Designing a minibinder for a Rhodanobacter TonB family protein

The target is a TonB family protein from Rhodanobacter, and the sequence shown may be just one domain of it. Its binding site brings together strands, loops and a stretch of helix.

Target sequence: MACAQPATRSFRYDLALDVDAQGHVVRVTLPDGVPAPFVSSLKEAANRWSFKAPIRDGVPVTARTYARVRLVLVPKDKDHYGMRIDFLSNGPSLAFTRNPGYPSEMMRDRTEGTVTMAAVVQPDGRVTDIRLLDARLSQHNVTRTKHATAVFARAAEEAMQSMTAKPEWVDGKPVATAIVLPVSFSLNGTSDGSASASGSVVGR

Starting minibinder, 73 residues: MSKPSVDDLDVEPDDFEDLKEEIKEAGIDATVDRLPDGGVLVTYQSVKDSKIVFVYFFDEEGKFIEKLILELE

Predicted structure:
Amino acid sequence: MACAQPATRSFRYDLALDVDAQGHVVRVTLPDGVPAPFVSSLKEAANRWSFKAPIRDGVPVTARTYARVRLVLVPKDKDHYGMRIDFLSNGPSLAFTRNPGYPSEMMRDRTEGTVTMAAVVQPDGRVTDIRLLDARLSQHNVTRTKHATAVFARAAEEAMQSMTAKPEWVDGKPVATAIVLPVSFSLNGTSDGSASASGSVVGR
Amino acid sequence: MSKPSVDDLDVEPDDFEDLKEEIKEAGIDATVDRLPDGGVLVTYQSVKDSKIVFVYFFDEEGKFIEKLILELE
């Protein structure tokens, strides 16, 4: 028996949020390519959220952040579905211009893993100060693990150097935000650095 | 669009091009979106209930994968 399940019933989006000094969302801007029927639900969900506005000179000020959300189509009755919108995180918005390439040496060795990268999203949207924080690999040999980590980290860094980023804003000015980005390489799927980055100057 | 629909277009198409023709004939205002995996998503609202949306998934070759009915809040 072969039952092919649909690949996904969920969608990820980065929502631009303008937050006032009281922590209320005052504007939601959706990315391009959001299906029309999802638009009002995404905006309604985001407008219900509250944030801790950043503090400047002891005073709360306005901010812009980007919320990473997951929209899930949830079965109801028969073939009918509803929507659930999950808040994942907020911070600068990041997108790979080119996905990280799976290094051919690691593909031949059948080595998989995740490298966790640190970086800074600068006010002009450049991604700088890229460095490796941690790695978890399928390799057990100490020498081969050290080499594989360096190879994966280089692939991740190369992809990150060409990333496009949208910085957060505080009091009407773009700011630098430190981020942490896990980049996974899997032989059962494509390598992917699209996982949510951690780091924000706006609290939730 | 030559004829307005009295009933919803509720079909299981052979492929994306088939659904496109059905939508055109019915005069339906549908949205077509490319998914990250290369697939295609087609959506349109019910003519009977604006809170009901028909959702169709196709793969990157345009082969029909699944249809579902989405209830908006």

On the target, the site includes R9 and F11, a loop and helix running from G33 to S41, and a segment from L73 to M83. The binder faces it with four strands. All structures and binding outcomes here are computer predictions, not measurements. Each design is compared with the parent, the best design up to that point, and every change is made in the binder.

Q: What happens with D33→N and L41→I?

A: Predicted affinity is higher, and this design becomes the parent. On the binder's first strand, N33 still rests against target P35 and adds a hydrogen bond to the backbone of target G33. Unlike aspartate, asparagine can donate such a bond, which may explain the gain. On the second strand, I41 touches target F11 and P35 as leucine did. Neither change is tested alone.

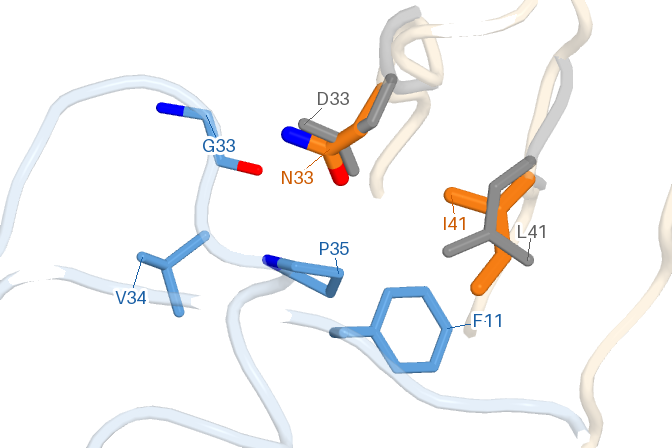
D33→N and L41→I beside target F11, G33, V34 and P35, with old side chains gray, new ones orange and target residues blue. Throughout, dashed lines are the polar contacts of just the one model drawn; the text follows the consensus of the predictions, so the two can differ.

Q: How does the parent fare with F57→M and L68→I?

A: The modelled interaction gets weaker, so the parent stays. F57, on the third strand, lies against target R9 and F11, whereas methionine finds no lasting contact, perhaps for want of a flat ring. On the fourth strand, I68 still meets target L73 and Y81. Elsewhere, binder T31, I41 and L70 lose their hold on target A36, F11 and L73 respectively, and binder E71 sits near the similarly charged target D77.

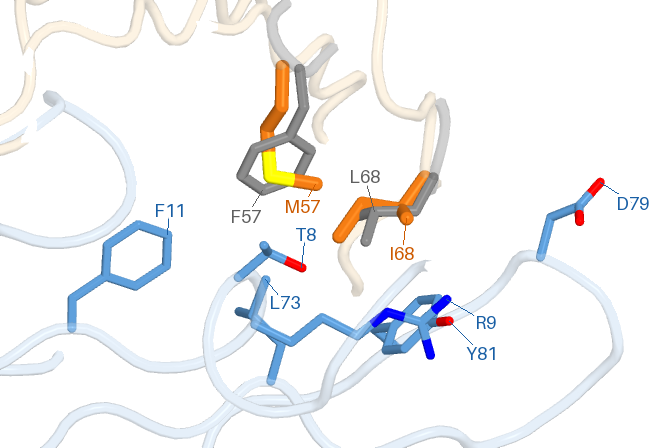
F57→M and L68→I with target R9, F11, L73 and Y81.

Q: What about E66→A together with I69→R?

A: The result is a predicted loss. Both positions are on the fourth strand. Alanine gives up the salt bridge from E66 to target R9. R69 keeps the backbone hydrogen bonds to target D79 and Y81 and adds a salt bridge to D79. That new pairing apparently cannot offset the missing one and the lost packing of binder I41 on target F11, and of binder L68 and L70 on target L73.

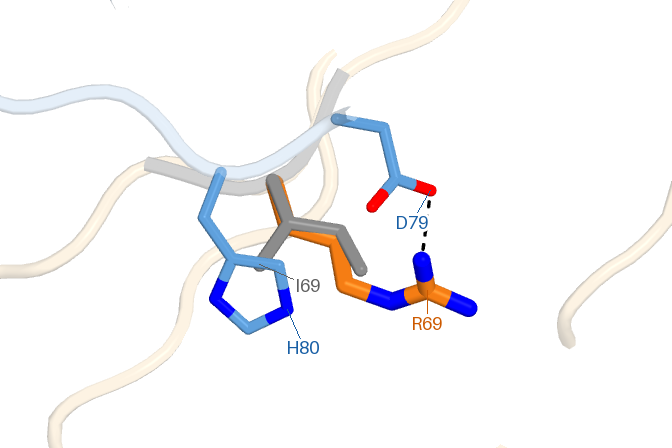
I69→R beside target D79 and H80.

Q: What do E71→D and L72→F do?

A: The calculation disfavors them. E71, on the fourth strand, forms a salt bridge with target K76 and a hydrogen bond with target H80. The shorter aspartate loses both, though a backbone-mediated hydrogen bond to K76 appears. In the following loop, F72 settles against target P37 and M83, which leucine only grazes. The added packing does not rescue the design, and binder I41 and L70 lose contact with target F11 and L73 respectively.

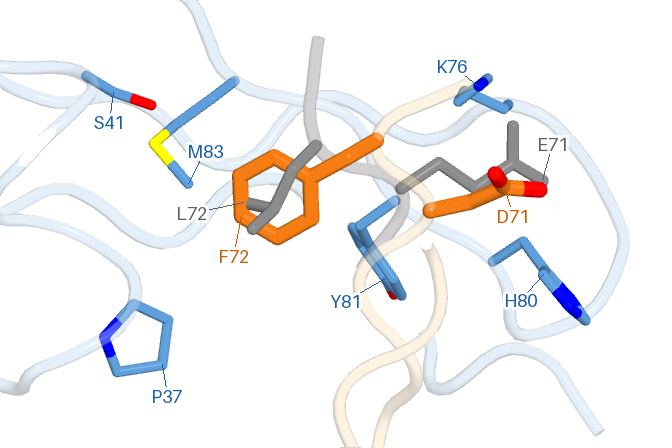
E71→D and L72→F with target P37, K76, H80 and M83.

Q: And if E71→D is paired with L70→I?

A: Predicted affinity is much lower. L70, on the fourth strand, nestles among target F38, L73, Y81, G82 and M83, but isoleucine reaches only F38 and L73. Its branch next to the backbone may be the wrong shape for this hydrophobic pocket. D71 keeps the salt bridge to target K76 and the hydrogen bond to H80 this time, so suspicion falls mainly on position 70.

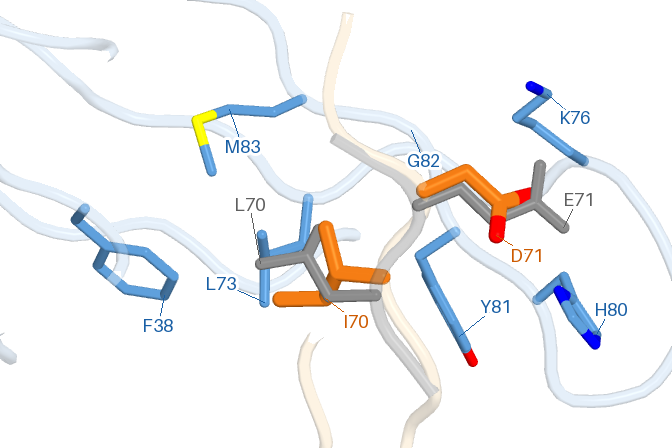
L70→I and E71→D with target F38, L73, K76, H80, Y81, G82 and M83.

Q: How do L35→V and E66→Y compare with the parent?

A: They bring a predicted loss. V35, on the first strand, still touches target F11. Y66 leans on target P6 and hydrogen bonds to R9, but a neutral tyrosine cannot reproduce glutamate's salt bridge, which may be part of the cost. Binder I41 also parts from target F11, and binder L68 and L70 from target L73.

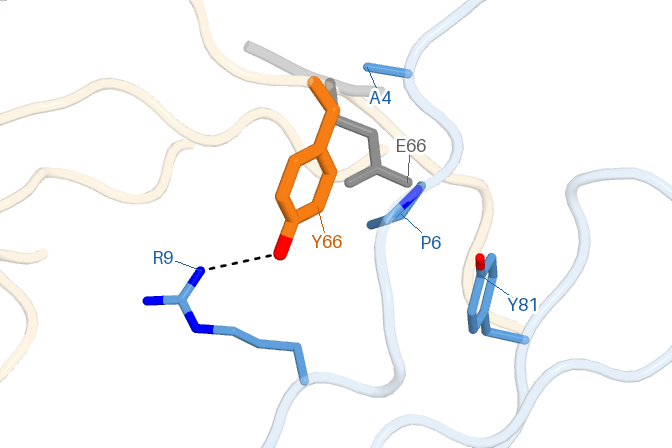
E66→Y near target P6 and R9.

Q: What follows from I65→N and L70→Y?

A: The calculation strongly disfavors the pair and cannot place the binder reliably, so there are no new contacts to read. In the parent, I65 on the fourth strand only brushes target R9, while L70 occupies the pocket by target F38 and M83. A bulky ring with a polar tip plausibly fits badly there, although N65 may contribute too.

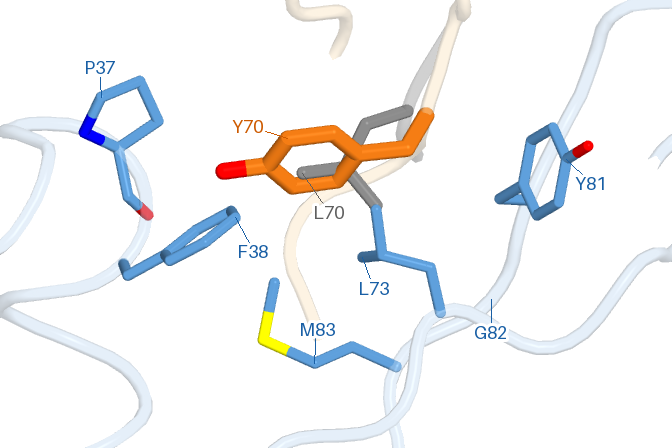
L70→Y with target F38, L73, Y81, G82 and M83.

Q: What is the effect of E66→S and L68→A?

A: The modelled interaction gets much weaker. S66 scarcely reaches target R9, so the salt bridge is gone. A68 keeps contact with target Y81 but no longer with L73. Shortening both side chains probably strips this part of the fourth strand of charge pairing and hydrophobic cover at once.

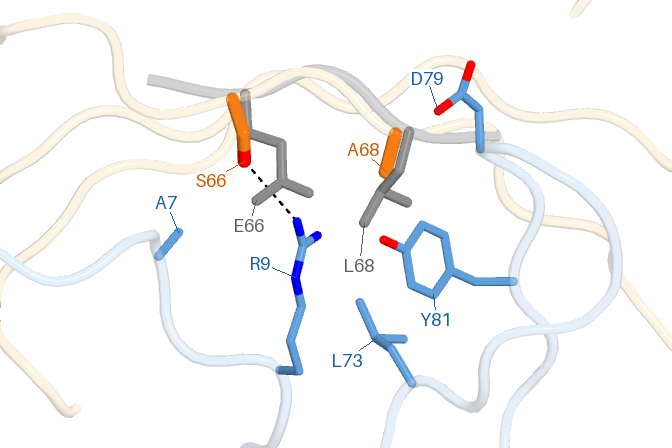
E66→S and L68→A with target R9, L73 and Y81.

Q: How does a design with F57→W and E66→H do?

A: It shows a large predicted loss. W57 lies against target R9 and F11 just as phenylalanine does, while H66 makes only glancing contact with target P6 and R9. The missing salt bridge is a likely factor, but the contacts do not explain why the drop is so steep.

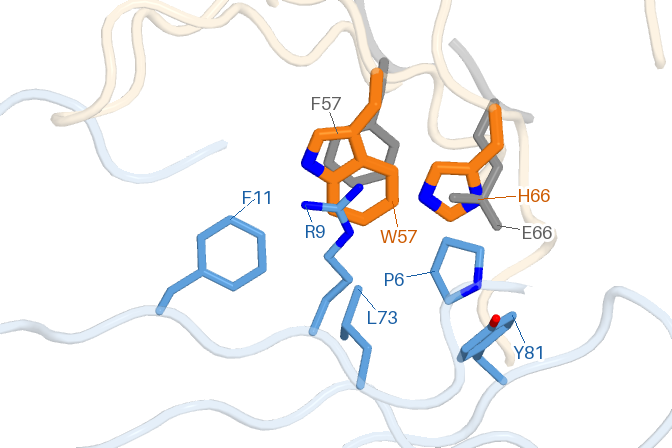
F57→W and E66→H with target P6, R9 and F11.

Q: What comes of F57→L and L70→F?

A: Predicted affinity is far lower, and no dependable binding arrangement emerges. The design removes the ring that covers target R9 and F11 and puts a ring into the pocket around target F38 and M83. The result echoes Y70 and suggests that the pocket is too tight for aromatics, though each comes with a second change.

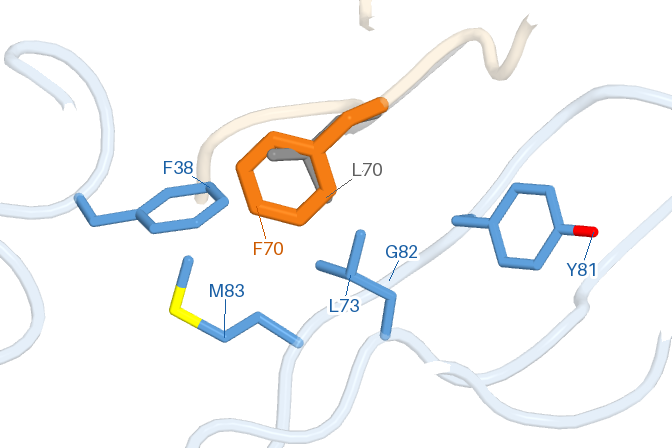
L70→F with target F38, L73, Y81, G82 and M83.

Q: Where do L35→F and T43→M lead?

A: They lead to a weaker modelled interaction. F35 touches target F11, as leucine does. On the second strand, M43 extends threonine's contact with target P37 to P35 and F38. However, binder I41 loses target P35 and binder F57 loses target F11. The larger side chains may be displacing their neighbors instead of filling empty space.

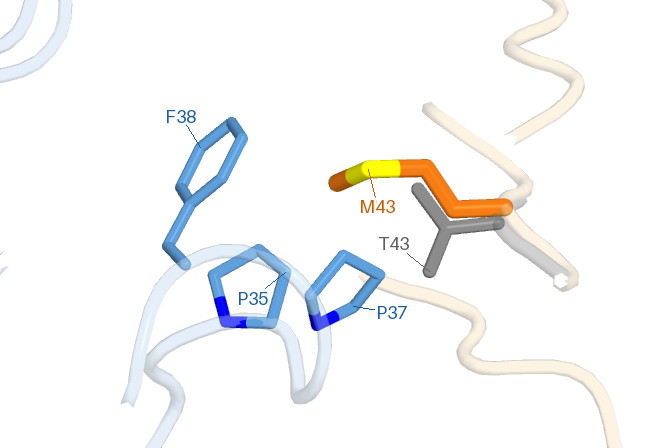
T43→M beside target P35, P37 and F38.

Q: What happens with F57→Y and E66→K?

A: There is a large predicted loss, with the binder's position left uncertain. In the parent, F57 and E66 both engage target R9. Lysine would put a positive charge next to that arginine, so repulsion is a reasonable guess. Tyrosine adds a hydroxyl near target F11, and its share of the loss is unknown.

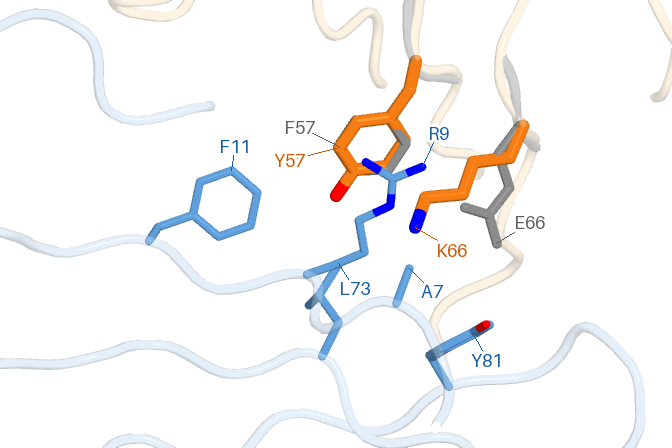
F57→Y and E66→K laid onto the parent's pose, with target R9, F11, L73 and Y81.

Q: What about T31→S with L68→M?

A: The modelled interaction gets stronger, and this design becomes the parent. On the first strand, S31 keeps threonine's contact with target A36, adds P35 and hydrogen bonds to the A36 backbone. Losing a methyl group may let the hydroxyl approach more favorably. M68 retains target L73 and Y81 and also reaches R9, as its long, flexible side chain would allow. Either change or both could account for the gain.

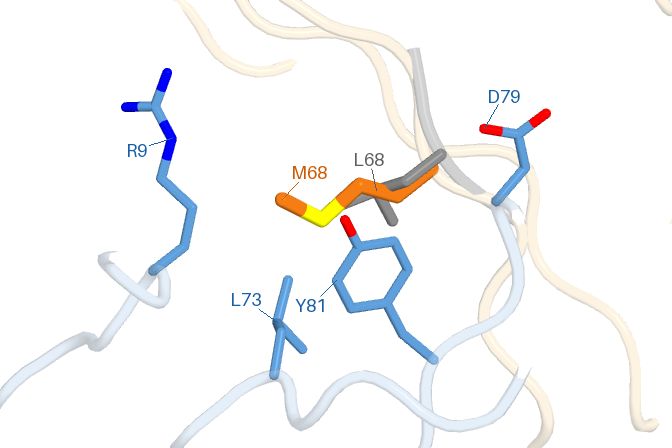
L68→M with target R9, L73 and Y81.

Q: How does this parent respond to N33→S and M68→A?

A: Its predicted affinity is much lower. S33 still touches target P35 but loses the hydrogen bond to G33, and A68 keeps only target Y81, leaving R9 and L73. Binder S31 also comes away from target A36. New packing by binder P36 on target F11 and Y13, and by binder F57 on target L73, suggests a shifted fit that does not make up the difference.

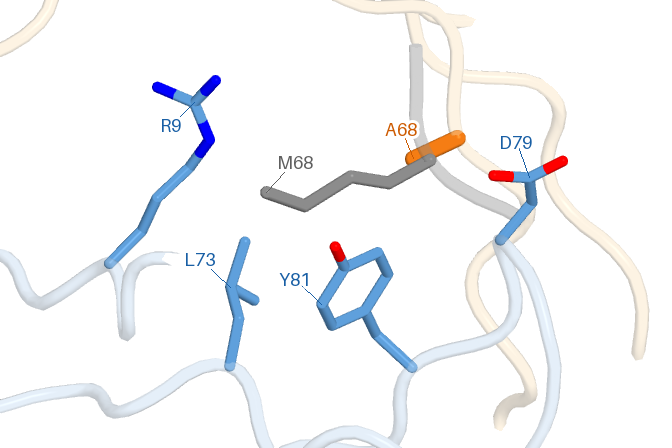
M68→A with target R9, L73 and Y81.

Q: What do M68→I and L70→M bring?

A: They are disfavored by the calculation. I68 touches only target Y81. M70 holds target F38, L73 and M83 but lets go of Y81 and G82, and neighboring binder E71 loses its hydrogen bond to target H80. Both positions stay hydrophobic, so shape appears to matter as well as greasiness.

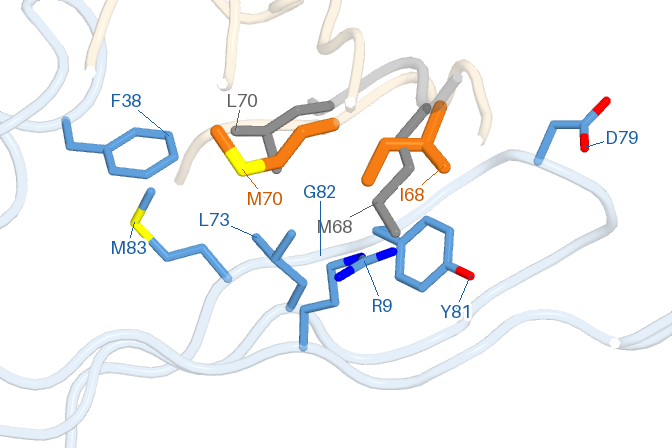
M68→I and L70→M with target R9, F38, L73, Y81, G82 and M83.

Q: How do N33→E and L72→G fare?

A: Predicted affinity is lower, so the parent stays. E33 rests against target G33 and P35 without the backbone hydrogen bond, consistent with a need for a donor of the right length. G72 gives up leucine's faint contacts with target P37, S41 and M83. Glycine may also loosen the end of the strand, where binder E71 stops packing against target K76.

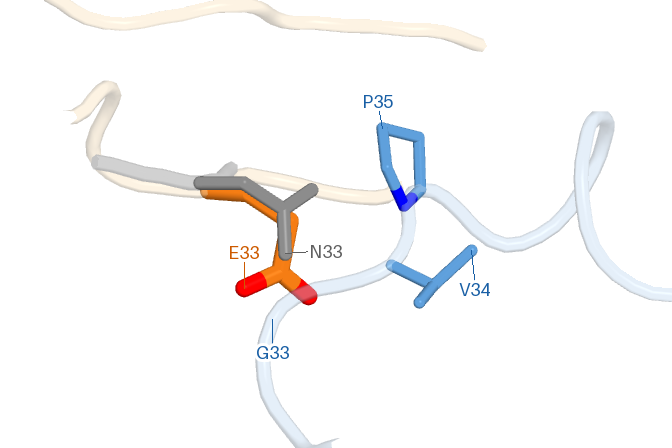
N33→E beside target G33, V34 and P35.

The best design overall carries T31→S, D33→N, L41→I and L68→M. The calculation strongly favors it over the start and models its interface with confidence.

Final sequence: MSKPSVDDLDVEPDDFEDLKEEIKEAGIDASVNRLPDGGVIVTYQSVKDSKIVFVYFFDEEGKFIEKMILELE

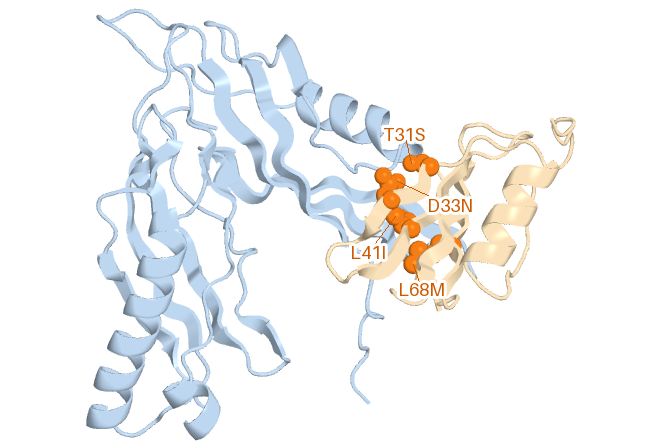
The final complex, with the target pale blue, the binder pale orange and side chains that differ from the start as orange spheres.

So what does this target want? Because the changes come in pairs, individual preferences are inferences. The predictions favor a binder strand that pairs with the target's D79 and Y81 backbone through positions 69 and 71. Along it, they favor leucine at 70 for the pocket around target F38 and M83, methionine at 68 to span target R9, L73 and Y81, and glutamates at 66 and 71 for target R9 and K76.

Across the rest of the sheet, they favor serine at 31 and asparagine at 33, donating hydrogen bonds to the target's A36 and G33 backbone. Binder L35, I41 and F57 cover target F11, while binder T43 and V53 rest on target P37.

The predictions argue against aromatics, isoleucine or methionine at 70, alanine or isoleucine at 68, shortening E71, and replacing E66 or F57. Extra bulk at 35, 43 or 72 brings no predicted gain in the pairs tried, so a new contact seems worthwhile only when the existing ones survive.